# Substitutions in a minibinder against a Neisseria adhesin

The target is an adhesin from Neisseria.

Target sequence: MMKKFLYMFLLFIPLSAYSGTYRVNKTGLLLQTKHLKNGNIQFDIYNSRNSGKNSLVQGVAKLKSGDLEINTDEETGLGYDVDEYIHDKNQCFISIRLDVEKGKKGSLKTSCPKQNELRHLNLPILKIK

Starting minibinder: SIKEQVLSYIASLVQMIKESKKLTEEEKARKIARLAKIKNVFLRTGDAAKAIAHSNIIERTIN

Modelled complex:
């Protein structure tokens, strides 16, 4: 009798993190994300101009649980609901915010002084794939 | 009370989602789960303005 567990799983999977590739606005950078079962994301930030993929930073960003955030869409001026994921390791702070509805947009904030291209970013991201 | 009004608003949105003929069952489940998170954060923090703001964003997606 596994049907009652199936109903709980349906309620448990409301926010499959969107897997995708995002362009970091006004840069040559791409952000790739993959949702993990624990609610965190695996991410990879890399330069789109490399013929071979060379990560600038990769790792896991943890869902900032117990909090709610709103981003502003710069084109419409409307607020949109986001989940925020934090990676803070090896003197590199990264905050990824993803739209909870369809994961088509968000923002990337970085403070990584040892990574020139990621030293200081606070930019919109848009899903390309 | 303000608490009762916020909880009643969230409950009304849950009911509106359940009755929607526009949303898929997957969309309904995601939105209802998000409202449950908003409710839980509200009950923990007492932050009515945040709860209303997030609920309004979800409301825009129902219609």
């Amino acid at each position: 009798m596994m049907k009652k567990f199936l109903y709980m799983f349906l309620l448990f999977i409301p926010l499959s993190a969107y897997s995708g590739t995002y362009r970091v606005n006004k840069t040559g950078l791409l952000l790739q994300t993959k949702h993990l079962k624990n609610g965190n994301i695996q991410f990879d930030i890399y330069n789109s101009r490399n013929s071979g993929k060379n990560s600038l930073v990769q790792g896991v960003a943890k869902l900032k649980s117990g909090d709610l955030e709103i981003n502003t869409d710069e084109e419409t001026g409307l607020g949109y609901d986001v989940d925020e994921y934090i990676h803070d390791k090896n003197q590199c702070f990264i905050s990824i915010r993803l739209d909870v509805e369809k994961g088509k947009k968000g923002s990337l904030k970085t403070s990584c002084p040892k990574q020139n291209e990621l030293r200081h970013l606070n930019l919109p991201i848009l899903k390309i794939k | 009370s303000i608490k009762e009004q916020v909880l009643s608003y969230i409950a009304s949105l849950v009911q509106m989602i359940k009755e929607s003929k526009k949303l898929t069952e997957e969309e309904k489940a995601r939105k209802i789960a998000r409202l449950a998170k908003i409710k839980n954060v509200f009950l923990r923090t007492g932050d009515a303005a945040k709860a209303i703001a997030h609920s309004n964003i979800i409301e825009r997606t129902i219609n």

All structures here, and every verdict on whether a change helps, harms or preserves binding, are computed rather than measured.

## Y9R

The first variant puts arginine in place of Tyr9, a residue in the binder's helix 1 with no steady target contact. It is expected to be a stronger binder, and Y9R is carried forward. Arg9 makes no steady contact either, but the binder's Arg30 gains a salt bridge with target Glu101. The benefit may be indirect, perhaps from added positive charge suiting an acidic site.

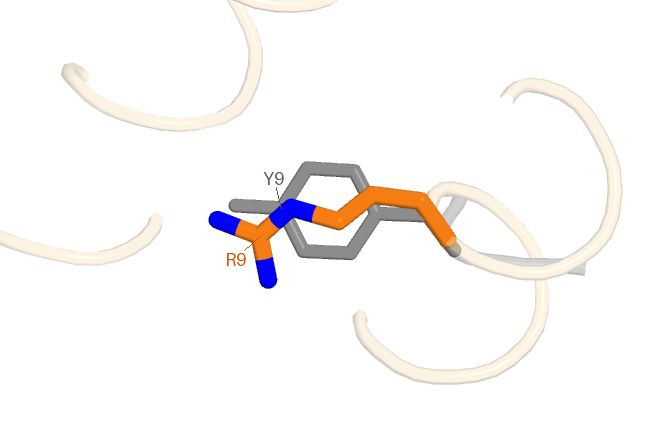
Y9R, with the old side chain gray and the new one orange; target residues, blue in other close-ups, are too distant to appear. Here and below, any dashes link polar atoms that lie close in one sampled model; some don't hold up in repeat predictions, and the text doesn't count them.

## V41K

Val41, in binder helix 2, rests against target Leu68 and here becomes lysine. By the model, binding is far less likely than for the best design so far. Lys41 still meets Leu68, but the binder loses salt bridges from Arg30 to target Glu101 and from Lys50 to target Asp67, plus Arg34's hydrogen bond to the target's Val82 backbone. In this setting, the long, charged side chain seems to unsettle the wider interface.

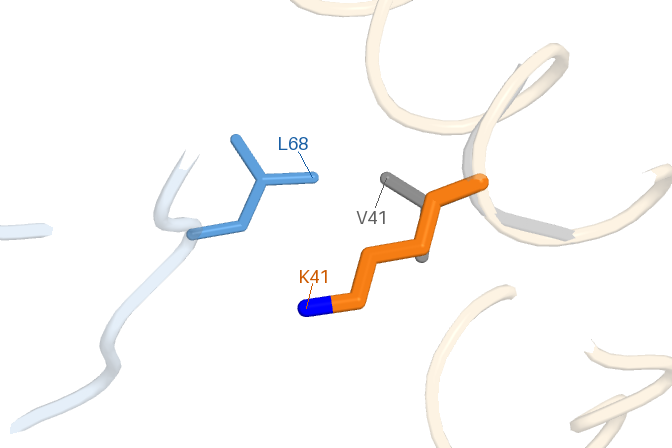
V41K beside target Leu68, with the old binder laid onto the new pose.

## I38W, I57T and T61H

This variant changes binder Ile38, which touches target Leu68; Ile57, which lies against target Ile70, Gly79 and Tyr80; and Thr61, which meets target Glu101. A much weaker binder is expected, and the model cannot place it reliably. Tryptophan may be too bulky, or threonine too small and polar for the Ile70 patch, but the effects cannot be separated.

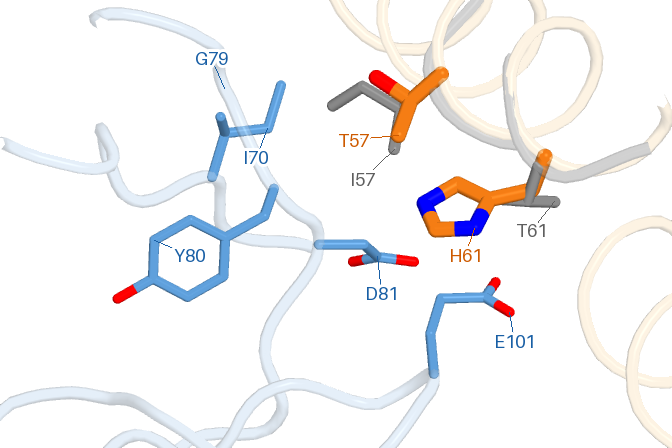
I57T and T61H on the earlier pose, near target Ile70, Gly79, Tyr80, Asp81 and Glu101.

## K50Y and R60L

Tyrosine and leucine replace two positive residues in binder helix 3. Lys50 pairs with target Asp67 and meets Leu68 through packing and a backbone hydrogen bond. Arg60 leans on target Leu78 and hydrogen-bonds to the Gly79 backbone. The model finds this variant far less likely to bind and gives no dependable arrangement. Losing both charges and their hydrogen bonds beside an acidic surface is a plausible cause.

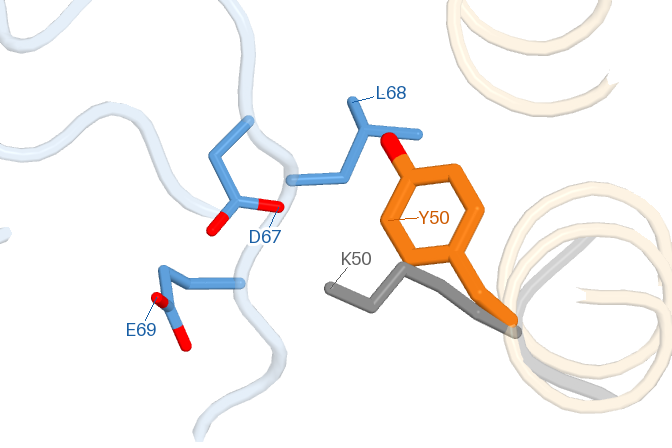
K50Y on the earlier pose, with target Asp67, Leu68 and Glu69.

## A11E, V41K and K50N

V41K returns alongside two other binder substitutions. Beforehand, Ala11 has no steady contact, Val41 touches target Leu68, and Lys50 engages target Asp67 and Leu68. The combination is expected to be a stronger binder, and all three are kept.

The binder shifts: its Lys41 lies against target Asp67, its Arg44 forms a salt bridge with that aspartate, and its Asn50 only grazes target Ile70. Binder Arg34 leaves target Asp81 and Val82 for Leu68 and Glu101, while binder Ile57 gains Asp81 and Arg30 loses Glu101. Removing Lys50 may free Asp67 for helix 2, though A11E could also contribute.

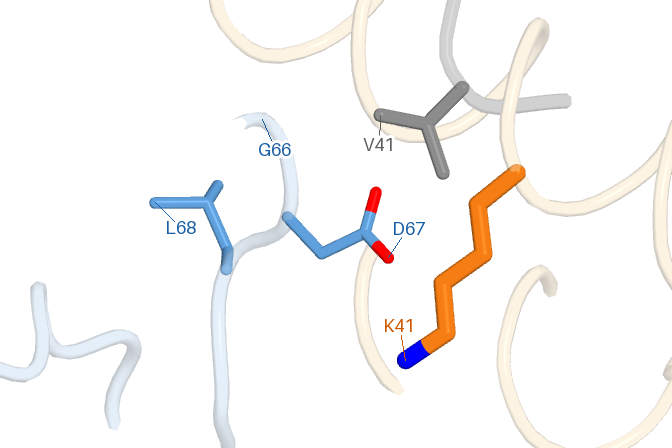
V41K with target Gly66, Asp67 and Leu68.

## K41V

Binder Lys41, now against target Asp67, reverts to valine. Binding becomes far less likely, by the model. Val41 returns to target Leu68 and some earlier contacts reappear, but binder Arg44 loses its Asp67 salt bridge and Arg34 leaves Leu68. Lysine, harmful in the earlier setting, apparently supports the shifted arrangement. A substitution's value can depend on the rest of the sequence.

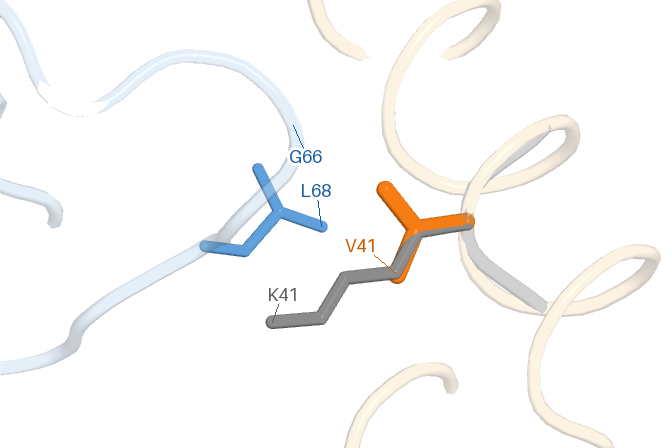
K41V near target Gly66 and Leu68, with the old binder laid onto the new pose.

## R34N and R60T

Two binder arginines become short polar residues. Arg34 lies along target Leu68 and Val100 and pairs with Glu101, while Arg60 holds target Leu78 and Gly79. The result is expected to be a far weaker binder, with no trustworthy placement. Arginine offers both a long stem for packing and a charged tip, and these replacements probably supply too little of either.

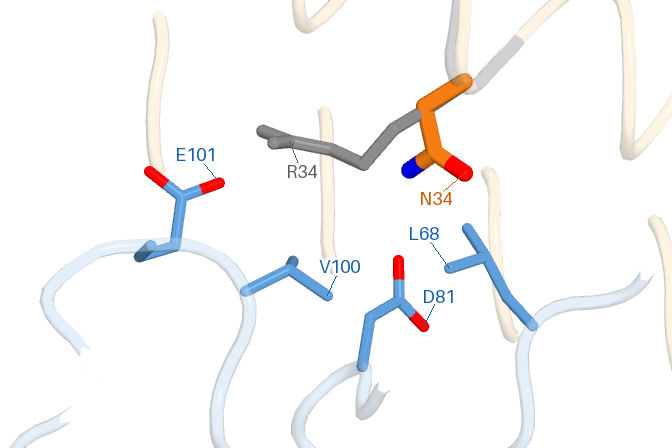
R34N on the earlier pose, with target Leu68, Asp81, Val100 and Glu101.

## K37G, I57M and R60E

The binder residues replaced here are Lys37, which just brushes target Gly66; Ile57, which covers target Ile70 and Gly79 through Asp81; and Arg60, beside target Leu78 and Gly79. The model rates binding much less likely and settles on no clear complex. Glycine may loosen helix 2, methionine may fit less snugly, and glutamate cannot donate arginine's hydrogen bond.

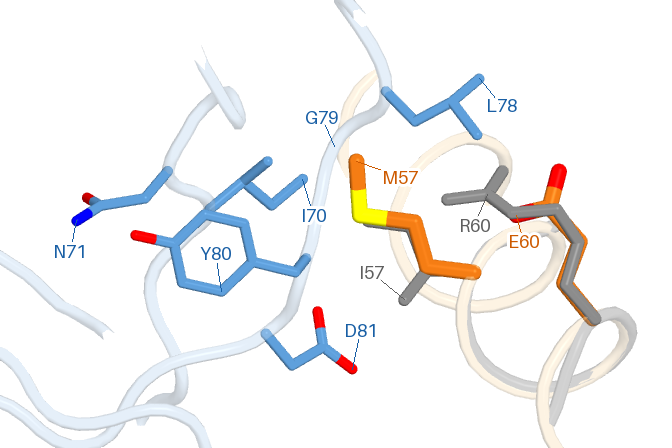
I57M and R60E on the earlier pose, near target Ile70, Leu78, Gly79, Tyr80 and Asp81.

## I38V, K41V and S55L

Valines replace binder Ile38, on target Leu68, and binder Lys41, on target Asp67. The binder's Ser55, without a steady contact, becomes leucine. A weaker binder is expected. Both valines touch Leu68, and Leu55 finds no partner. Binder Arg34 swaps target Leu68 and Val100 for Asp81 and Val82. K41V is the likeliest cause, since it also hurts alone.

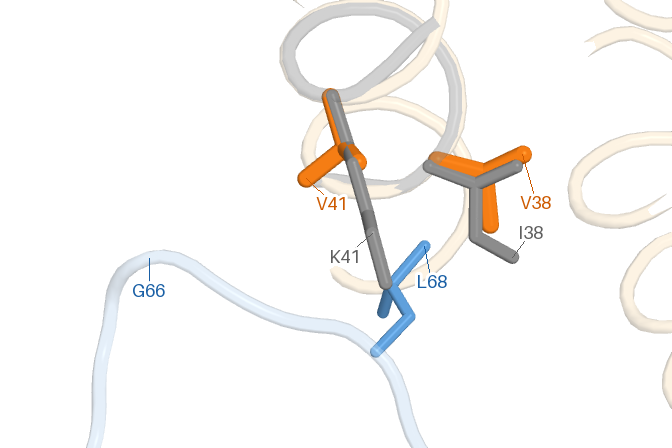
K41V and I38V near target Gly66 and Leu68, with the old binder laid onto the new pose.

## R34I, I38Y and R44H

These substitutions all fall in binder helix 2, where Arg34 contacts target Leu68, Val100 and Glu101, Ile38 touches Leu68, and Arg44 pairs with target Asp67. By the model, the variant is far less likely to bind, and its position is uncertain. Lost salt bridges could explain this, as could crowding by tyrosine.

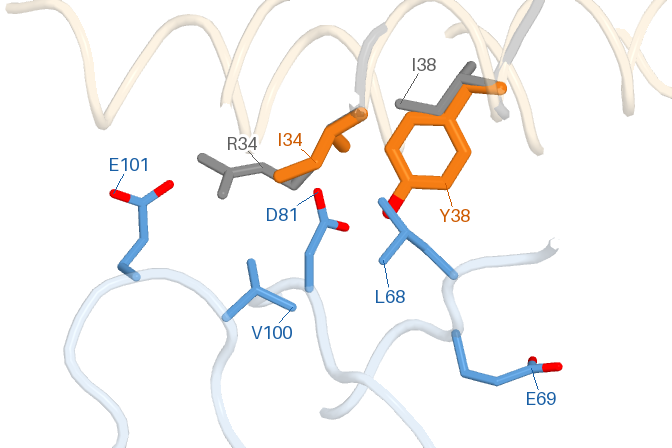
R34I and I38Y on the earlier pose, with target Leu68, Glu69, Asp81, Val100 and Glu101.

## H54Y

Tyrosine replaces His54 in binder helix 3, which nestles against target Leu68, Glu69 and Ile70 and hydrogen-bonds to Asp81. This change alone is expected to give a much weaker binder. No reliable complex emerges. The larger ring probably cannot fit the same space while keeping the bond to Asp81.

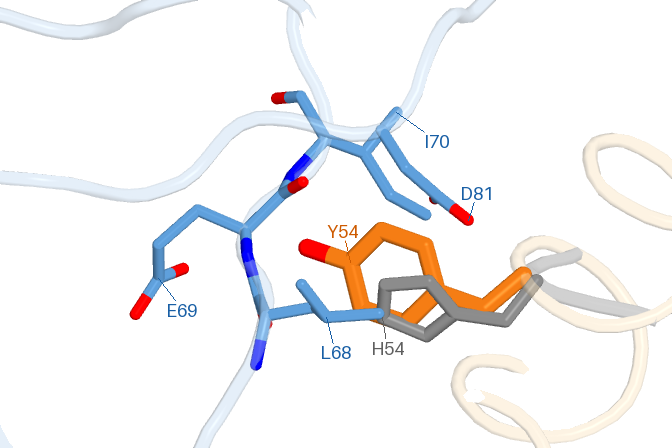
H54Y on the earlier pose, with target Leu68, Glu69, Ile70 and Asp81.

## R34L and H54A

Binder His54, between target Leu68, Glu69, Ile70 and Asp81, now shrinks to alanine. Binder Arg34, at target Leu68, Val100 and Glu101, becomes leucine. Binding is far less likely by the model, which finds no convincing fit. Alanine presumably leaves a gap, and leucine cannot form a salt bridge.

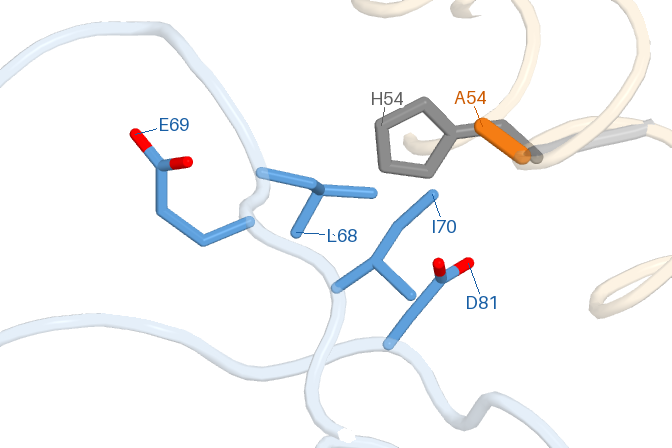
H54A on the earlier pose, with target Leu68, Glu69, Ile70 and Asp81.

## K37L, K41R and I57Y

This variant alters binder Lys37, at the fringe of target Gly66; Lys41, on target Asp67; and Ile57, on target Ile70 and Gly79 through Asp81. It is expected to be a far weaker binder and cannot be positioned with confidence. Since K41R preserves charge and Lys37 contributes little contact, the bulky tyrosine is a reasonable but unproven suspect.

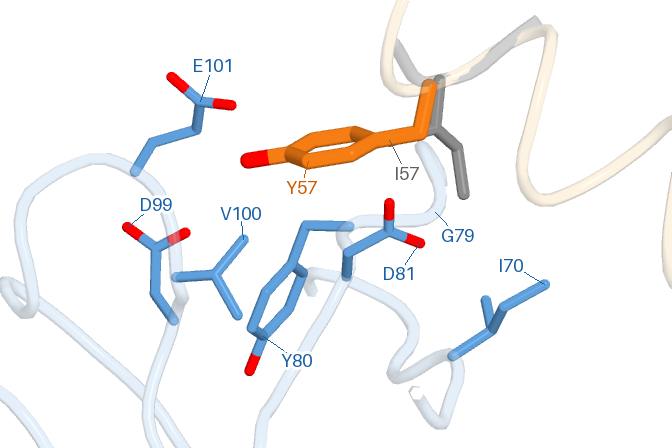
I57Y on the earlier pose, among target residues including Ile70, Gly79, Tyr80 and Asp81.

## A36S and I38V

In binder helix 2, Ala36, with no steady contact, becomes serine, and Ile38, against target Leu68, becomes valine. The pair is more likely to bind, by the model, and both join the best design so far. Ser36 has no lasting partner, and Val38 only skims Leu68. A smaller side chain might ease the fit, but the contacts do not explain the gain.

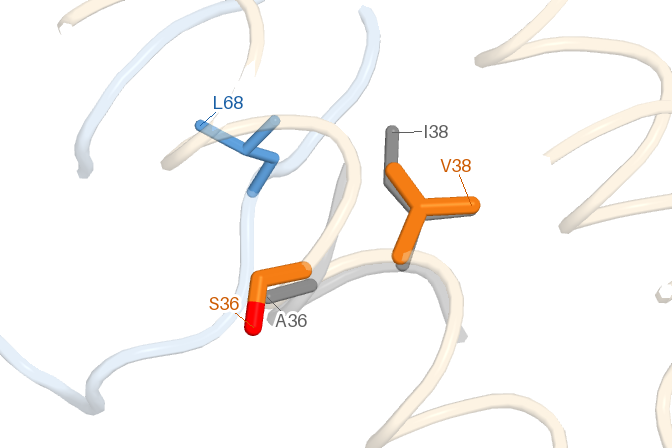
I38V and A36S, with target Leu68.

## K39E and R44K

Binder Lys39, without a steady contact, turns into glutamate, while Arg44, paired with target Asp67, turns into lysine. A much weaker binder is expected. Neither new residue holds the target, and binder Lys41 also loses Asp67. Lysine may lack the reach and forked tip that let arginine grip this aspartate, and the charge reversal at 39 may add repulsion.

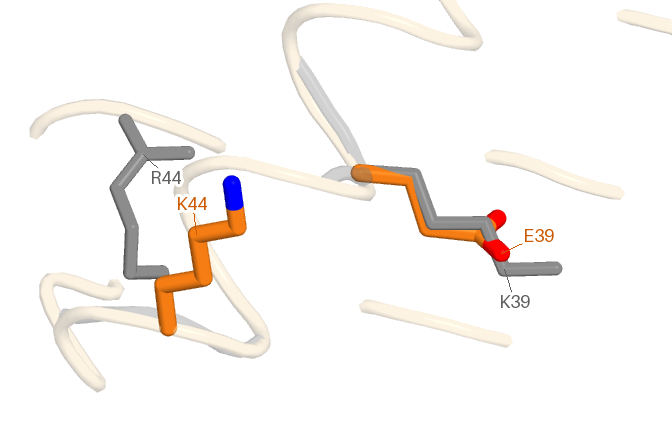
R44K and K39E, with the old binder laid onto the new pose and no target residue near enough to draw.

## A33D, S36A and T61E

Binder Ala33 and Ser36, neither in steady contact, become aspartate and alanine, and Thr61, against target Glu101, becomes glutamate. By the model, binding is about as likely as before, so these are not adopted. Asp33 and Ala36 make no steady contact, and Glu61 touches Glu101 despite their like charges. Its place near the binder's end may give it freedom to adjust.

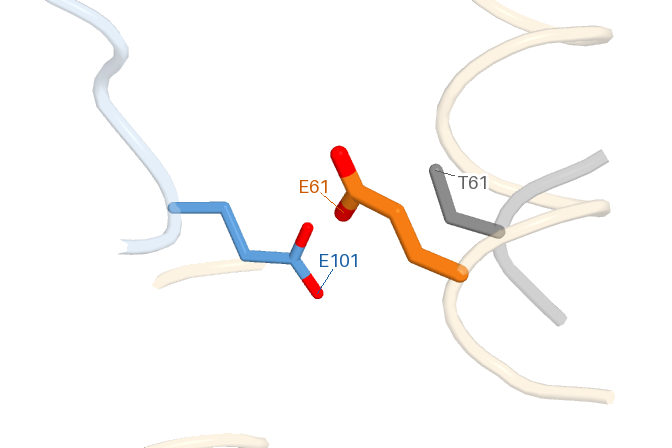
T61E beside target Glu101.

## I57V

Valine trims one carbon from binder Ile57, which spans target Ile70, Gly79, Tyr80 and Asp81. The variant is expected to be a weaker binder. Val57 keeps the other contacts but no longer reaches Ile70. A new hydrogen bond from binder His54 to the target's Leu68 backbone apparently fails to offset that lost hydrophobic packing.

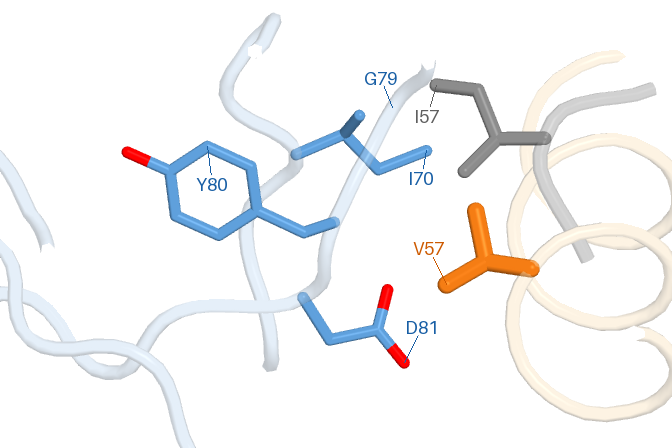
I57V with target Ile70, Gly79, Tyr80 and Asp81.

## R34T

Threonine replaces binder Arg34, which rests on target Leu68 and Val100 and pairs with Glu101. The model judges binding far less likely and yields no secure placement. This isolates the importance of position 34: a short, neutral side chain probably provides neither the packing nor the charge pairing.

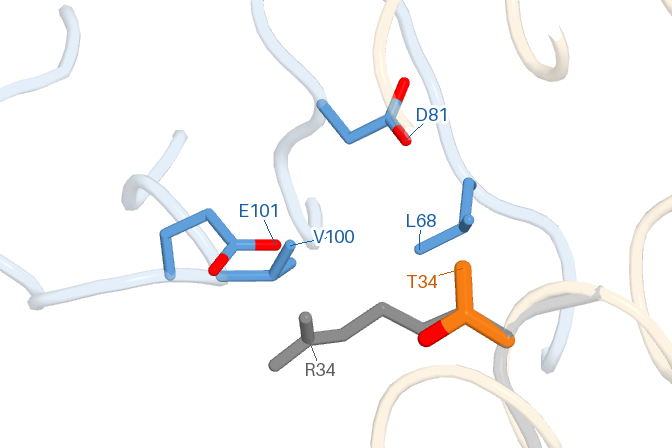
R34T on the earlier pose, with target Leu68, Asp81, Val100 and Glu101.

## The resulting design

The overall best design carries Y9R, A11E, A36S, I38V, V41K and K50N. It is expected to be a much stronger binder than the starting design, and its interface is predicted with confidence.

Final sequence: SIKEQVLSRIESLVQMIKESKKLTEEEKARKIARLSKVKNKFLRTGDAANAIAHSNIIERTIN

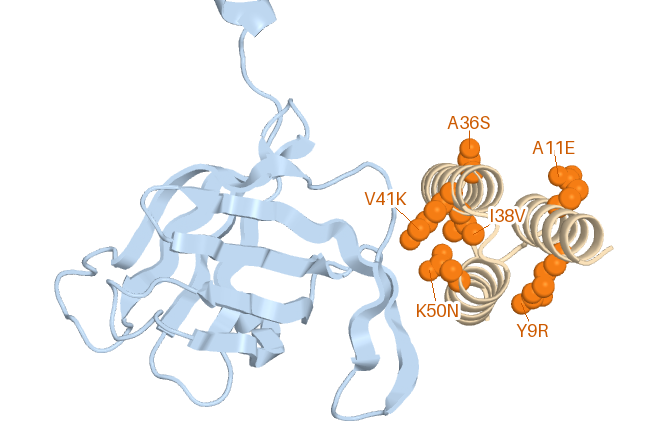
The final complex, with the target pale blue, the binder pale orange and side chains that differ from the start as orange spheres.

## What this target wants from a binder

The predictions favor long, positive side chains at the target's acidic residues. On binder helix 2, Lys31 and Arg34 pair with target Glu101, with Arg34 also covering target Leu68 and Val100. Binder Lys41 and Arg44 engage target Asp67, although Lys41 is favored only in designs that also carry Glu11 and Asn50.

On binder helix 3, the predictions favor a close fit: histidine at 54 to pack and hydrogen-bond to target Asp81, and isoleucine at 57 to reach target Ile70. Binder Arg60 holds target Leu78 and Gly79, though it is never changed alone, and Thr61, at target Glu101, appears more tolerant.

By the model, the changes to avoid are replacing the arginines at 34, 44 and 60, and resizing positions 54 and 57. Large aromatic residues at 38 also look risky, with the caveat that they appear only alongside other substitutions.